Mutations in a helical minibinder against a Spirochaetota cytosolic protein

A binder for this site must cover a β-sheet on which exposed aromatic side chains lie among acidic and basic ones, while compensating any polar groups that it takes out of water. The target was a cytosolic protein from Spirochaetota, possibly a single domain of it, and the binder had 84 residues and three helices. All structures and binding outcomes came from computed predictions, and none was measured.

Target sequence: MEDLMGERGEVYSDKLFTNSDRTYFFNVKENRKGDYFLNIVESKRNVNGDFERHSVFVYEENIDEFESNLLKAISVIKKKVTGNLVKKGEYHNDRRS

Starting binder: SPESEEENRRAIPELLRRVRDLKQDVDDLLDDDPDLIPHVNSLQSAEANLESAAAGEAEDPRDTIRKARRLLRRTAAVVAAARQ

Here is the predicted structure of the unmutated complex.
Amino acid sequence: MEDLMGERGEVYSDKLFTNSDRTYFFNVKENRKGDYFLNIVESKRNVNGDFERHSVFVYEENIDEFESNLLKAISVIKKKVTGNLVKKGEYHNDRRS
Amino acid sequence: SPESEEENRRAIPELLRRVRDLKQDVDDLLDDDPDLIPHVNSLQSAEANLESAAAGEAEDPRDTIRKARRLLRRTAAVVAAARQ
Repeated sequence: MEDLMGERGEVYSDKLFTNSDRTYFFNVKENRKGDYFLNIVESKRNVNGDFERHSVFVYEENIDEFESNLLKAISVIKKKVTGNLVKKGEYHNDRRS
Repeated sequence: SPESEEENRRAIPELLRRVRDLKQDVDDLLDDDPDLIPHVNSLQSAEANLESAAAGEAEDPRDTIRKARRLLRRTAAVVAAARQ
């Protein structure tokens, strides 16, 4: 469930739950200067239960080129997955299927 | 100790507030100082771990609190210096 409630400069937030201990957050934030930026957070829960988070920041002036480059990289993955790459989780979480 | 555990549970909401405040401060400074990115990572990790501790899901909430306090001191000094 997404909403705008966490809002110390946060304009938008959404998340991707995986079948592993990782969650990805897709945030749009606004700093006090009025700049908008994309904040992607990788959140990994370690075996001891602690979270380790890493962020990427992309400012609005770079967002079009970032999108273009990201989609190209994703395209490569999609080609290989169609051919032979297996992802953990719902695709082949059951090795007998 | 039970007194220590109760003190720790009472501390978590305030620590979360302080972590979130510093995250906002760093967000305001990042454009000019990308060397602050490791500090963002640490603050986001501390926030997640404090939230887990508040939910009773941390294996060692005392360690979580101790780490958060140390991080807040160190990061507040960095932010204060960057604002000059």

Each mutant was compared with its parent, the best binder up to that point, and its mutations were carried forward only if the modelled interface improved.

D27Q/S52G changed an aspartate that formed a salt bridge with target K29 and lay against F37, and a serine that touched target F51. The modelled interface deteriorated. The mutant could not be placed reliably on the target. Loss of the charge pair or a helix loosened by glycine might have been responsible.

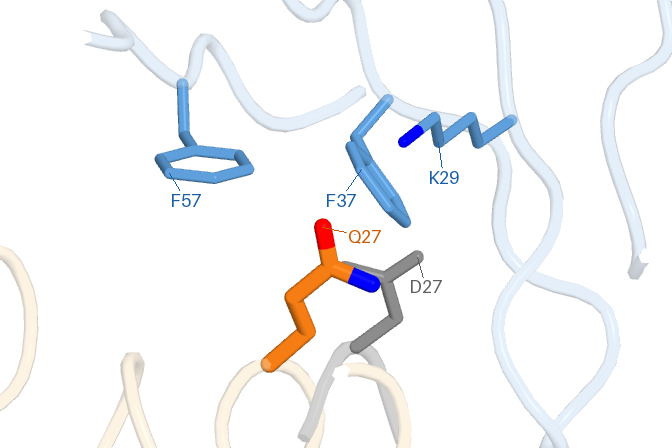
D27Q near target K29, F37 and F57, with the old side chain gray, the new one orange and target residues blue. Dashes in these pictures mark polar contacts in a single prediction; the text goes by what most predictions agree on, which may be fewer bonds.

D28W/L30M replaced an aspartate that engaged both the charge and the backbone of target R32, and a leucine resting on target F57. The modelled interface held steady. The tryptophan lay against target N31 and R32, and the methionine reached F37 as well as F57. This packing, with a new salt bridge from binder D32 to target R32, may have offset the lost polar bonds.

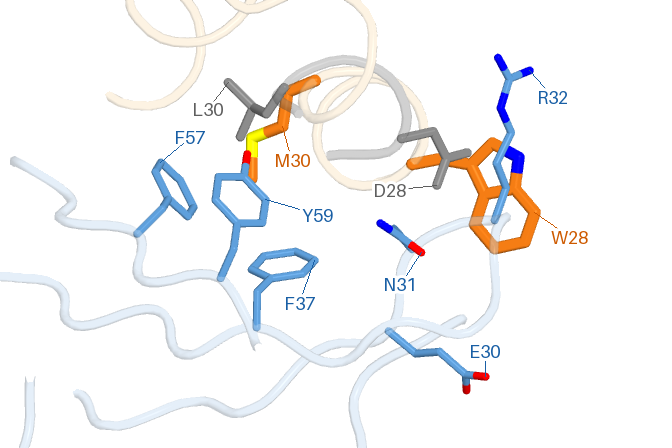
D28W/L30M with target N31, R32, F37 and F57.

V40T put a hydroxyl on a helix 2 side chain that contacted target F57. It made little difference to the modelled interface. Threonine, close to valine in shape, still met the ring.

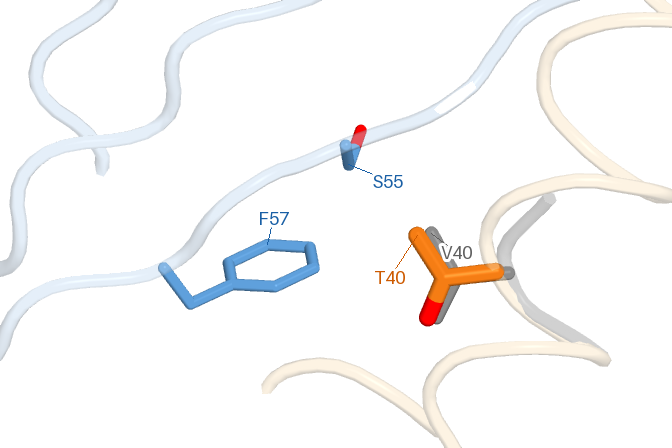
V40T beside target S55 and F57.

E57D shortened a binder loop residue that grazed target R45, and the modelled interface was essentially unchanged. The aspartate had no lasting partner, suggesting that the original contact contributed little.

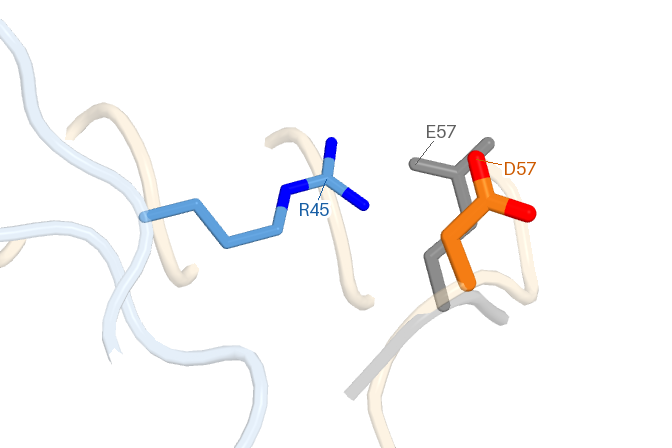
E57D and target R45.

N49M replaced a helix 2 asparagine that lay against target D50 and F51 and hydrogen-bonded to the F51 backbone. The modelled interface deteriorated, and no dependable binding arrangement emerged. Methionine lacks the polar amide, so loss of that bond was a plausible cause.

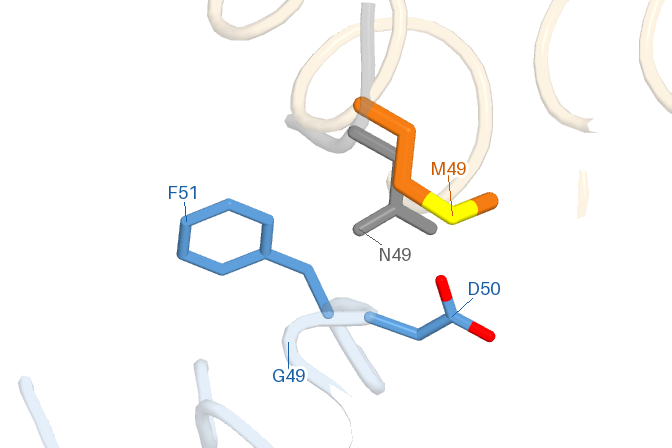
N49M near target G49, D50 and F51.

E59G removed a loop side chain that leaned on target N48. The modelled interface stayed level. Glycine made no persistent contact, so this interaction appeared dispensable.

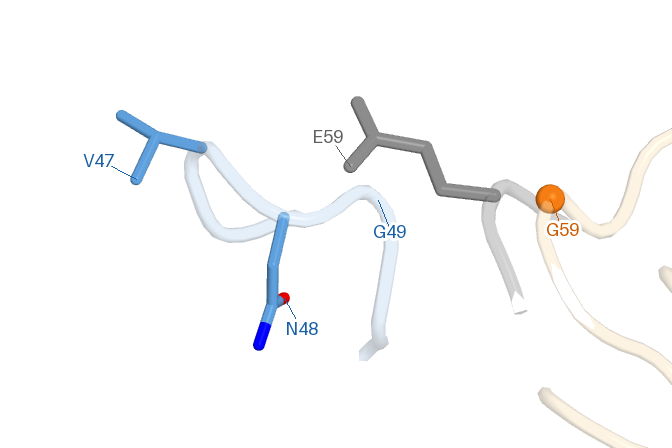
E59G beside target V47, N48 and G49.

R20Y/D63R altered a helix 1 arginine with no stable target contact and a helix 3 aspartate close to the like charge of target D50. The modelled interface improved, and this mutant became the parent. Binder R63 formed a salt bridge with target D50, while the tyrosine only brushed target E7 and R8. Turning repulsion into attraction seemed the likelier explanation, although neither mutation was tried alone.

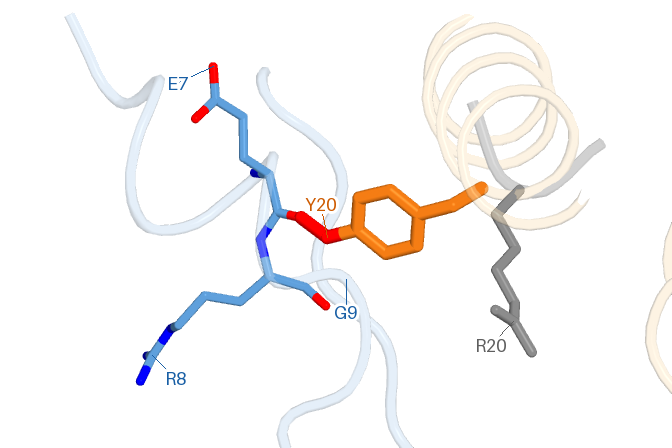
R20Y with target E7, R8 and G9.

Q24Y enlarged a helix 1 residue that scarcely reached target R8 and R32. With it the modelled interface improved, and the mutation was kept. The tyrosine settled against target R8, G9 and R32, and binder D27 gained a backbone hydrogen bond to target N31. A broad ring suits the flat ends of arginines and the space beside a glycine, so it probably filled a loosely packed spot.

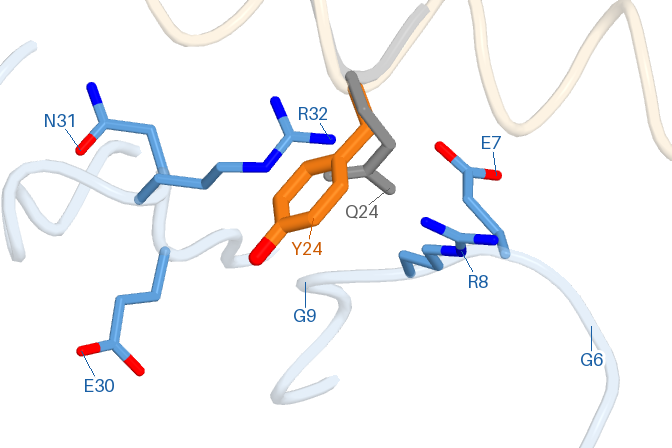
Q24Y among target R8, G9, N31 and R32.

E47R/A48S changed neighbors in helix 2, a glutamate near the like-charged target E7 and an alanine tucked against target F51 and R53. The modelled interface deteriorated sharply, leaving no trustworthy placement of the binder. A hydroxyl may have been costly in the alanine's snug site, but the bulky arginine could also have been at fault.

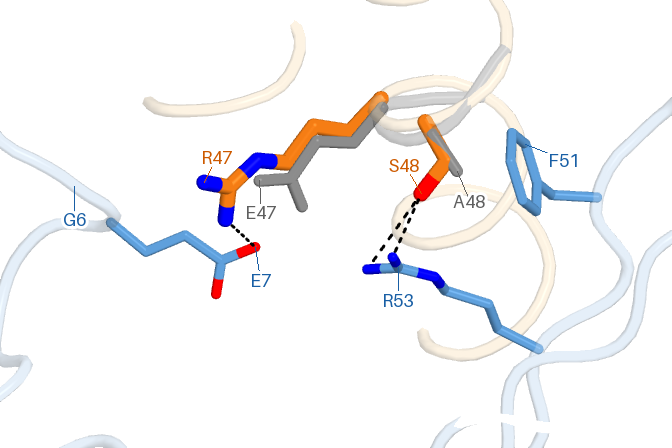
E47R/A48S with target E7, F51 and R53.

N49S shortened the asparagine that touched target D50 and bonded to the F51 backbone. A large deterioration of the modelled interface followed. Serine only skimmed target F51 and, despite its hydroxyl, was apparently too short to keep the hydrogen bond.

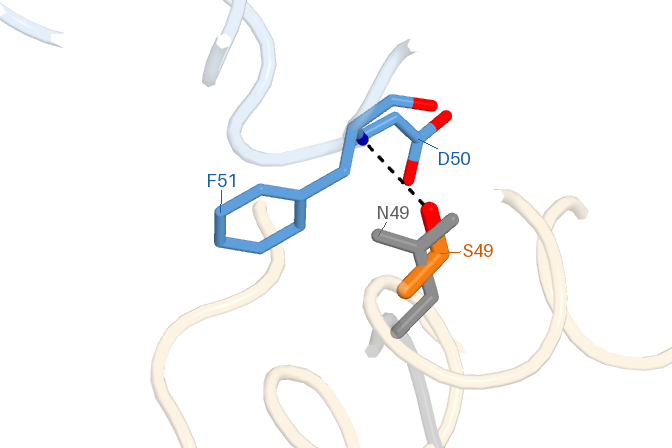
N49S beside target D50 and F51.

E47D trimmed the glutamate near target E7 while preserving its charge. The modelled interface was much as before. The aspartate no longer made regular contact with the target, which suggested that any repulsion there had been mild.

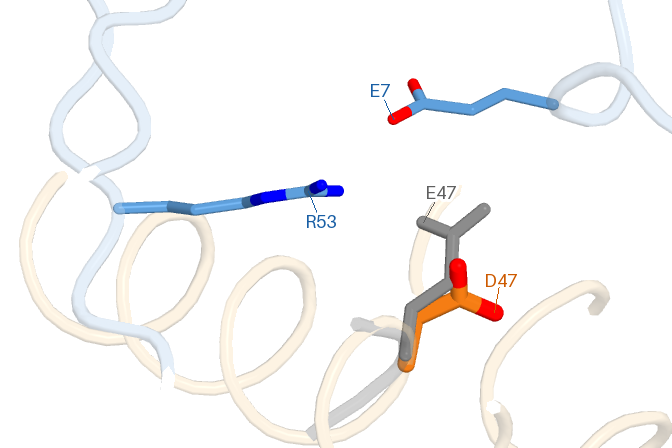
E47D with target E7 and R53.

D31R reversed the charge of a helix 1 residue that sat near target D35, lay against Y59 and made a backbone hydrogen bond to it. The modelled interface improved, making this mutant the parent. Arginine retained both interactions with target Y59 and formed salt bridges with D35 and E61. Matching this acidic patch probably outweighed the loss of a salt bridge between binder D32 and target K33.

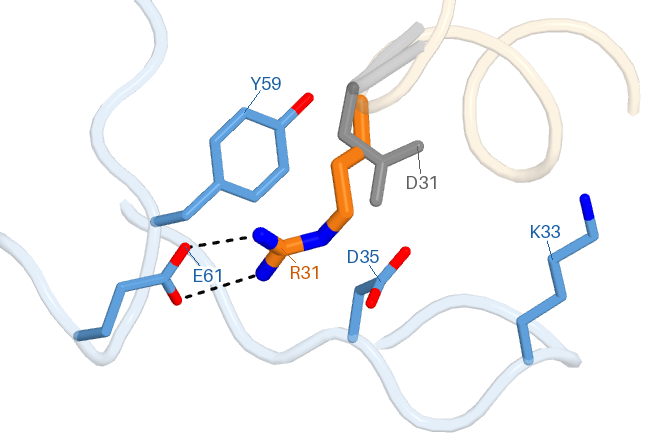
D31R among target K33, D35, Y59 and E61.

D25Q/N49Y replaced a helix 1 aspartate paired with target R32 and the asparagine bonded to the backbone of target F51. The modelled interface deteriorated markedly. Glutamine hardly reached target R32, and tyrosine lay against D50 and F51 without the hydrogen bond. Either loss could have contributed, and this mutant alone could not separate them.

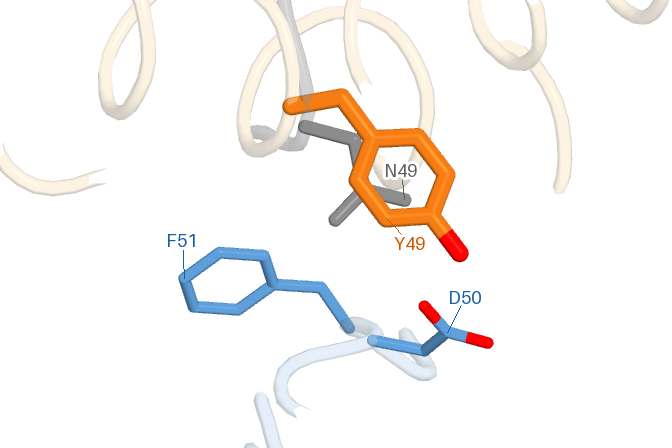
N49Y near target D50 and F51.

Y20L exchanged the tyrosine resting on target R8 for leucine, with no appreciable effect on the modelled interface. Leucine contacted the same arginine, so an aromatic ring seemed unnecessary there.

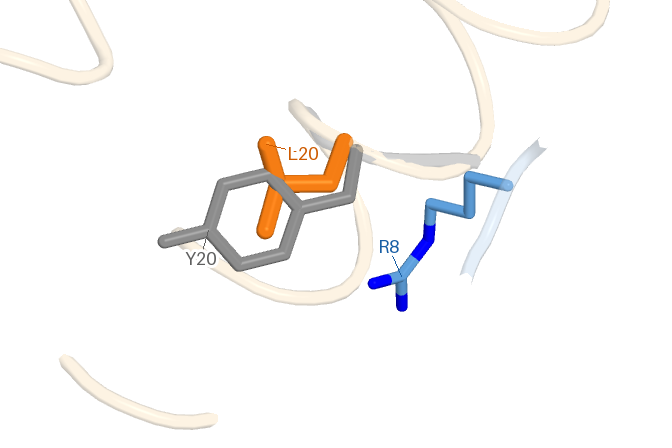
Y20L and target R8.

D27Y replaced the aspartate that paired with target K29, touched F37 and made a backbone hydrogen bond to N31. The modelled interface remained comparable to the parent's. Tyrosine kept the backbone bond and spread over target K29, F37 and F57, perhaps repaying the lost salt bridge with packing that the earlier glutamine could not supply.

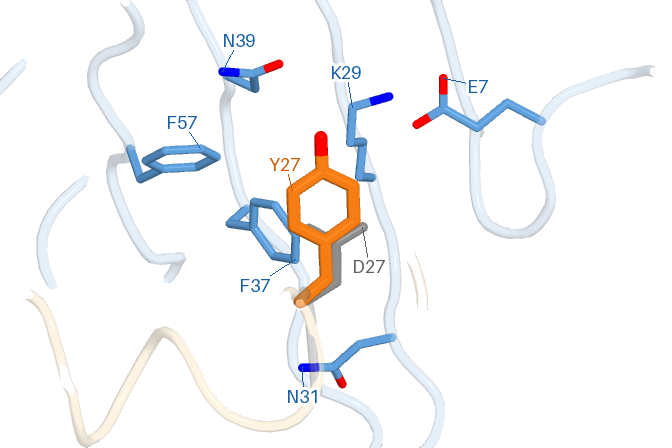
D27Y with target K29, N31, F37 and F57.

D25Q/N49D again changed the binder's partners for target R32 and the F51 backbone. The modelled interface was about the same. Glutamine again gave up the salt bridge, but the new aspartate preserved the hydrogen bond to target F51 despite the nearby charge of D50. Since D25Q was common to both double mutants, the earlier deterioration pointed to N49Y, most likely through the missing hydrogen bond.

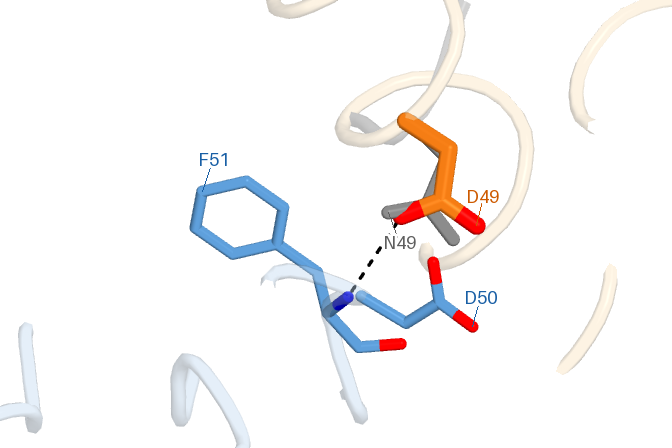
N49D beside target D50 and F51.

I37V took one carbon from a helix 2 side chain lying on target F57. Little changed in the modelled interface. Valine still reached the ring and appeared large enough for the site.

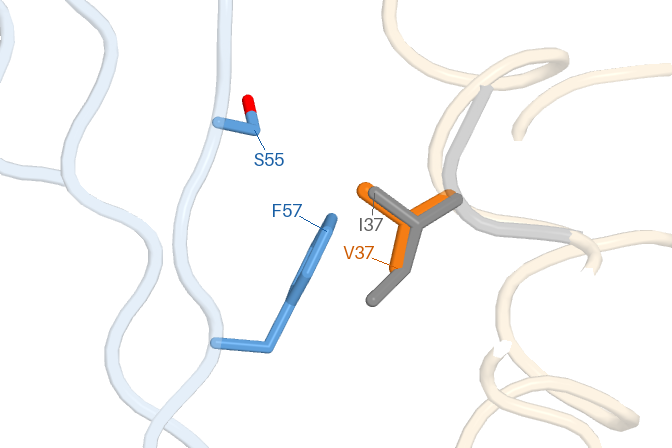
I37V near target S55 and F57.

R17Q neutralized a helix 1 arginine in marginal contact with target R8. The modelled interface neither improved nor deteriorated noticeably. Glutamine merely grazed target L4, consistent with a peripheral position.

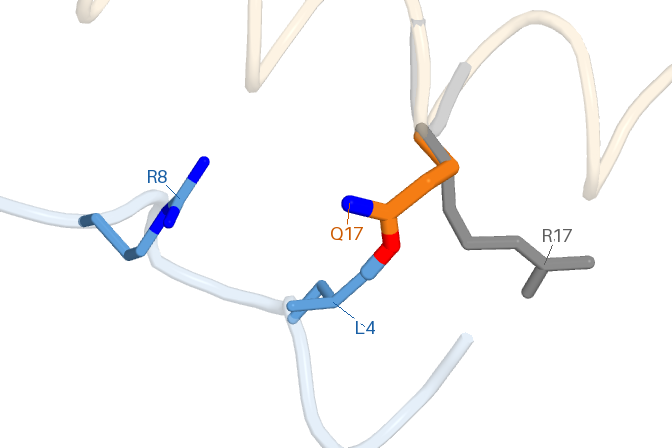
R17Q with target L4 and R8.

The best design overall carried R20Y/Q24Y/D31R/D63R. Its modelled interface was greatly improved over that of the starting binder and was predicted with confidence.

Final binder: SPESEEENRRAIPELLRRVYDLKYDVDDLLRDDPDLIPHVNSLQSAEANLESAAAGEAEDPRRTIRKARRLLRRTAAVVAAARQ

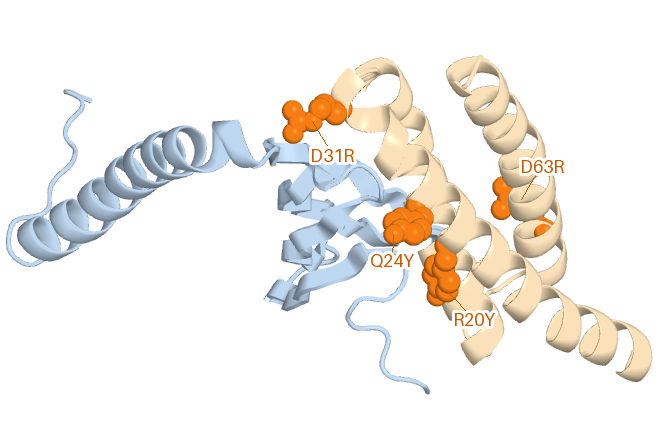
The final complex, with the target pale blue, the binder pale orange and side chains that differ from the start as orange spheres.

On binder helix 1, the predictions favored a broad aromatic side chain at position 24, against target R8, G9 and R32, and an arginine at 31, facing target D35 and E61. An arginine at binder position 63, opposite target D50, fitted the same pattern of complementary charge, though it was introduced only together with R20Y. Binder aspartates 21, 25, 27 and 28 paired with target R8, K29 and R32. Aromatic replacements at binder positions 27 and 28, the latter alongside L30M, were tolerated without gain. Binder positions 30, 37 and 40 covered target F57 and accepted side chains of similar size that maintained the contact.

On helix 2, binder N41, S45 and N49 hydrogen-bonded to the target backbone, and of these only position 49 was varied. There the predictions favored asparagine or aspartate, both of which bonded to the backbone of target F51. They argued against methionine, serine or tyrosine at that position, and against the combinations E47R/A48S and D27Q/S52G, each of which also altered a small binder residue lying against target F51.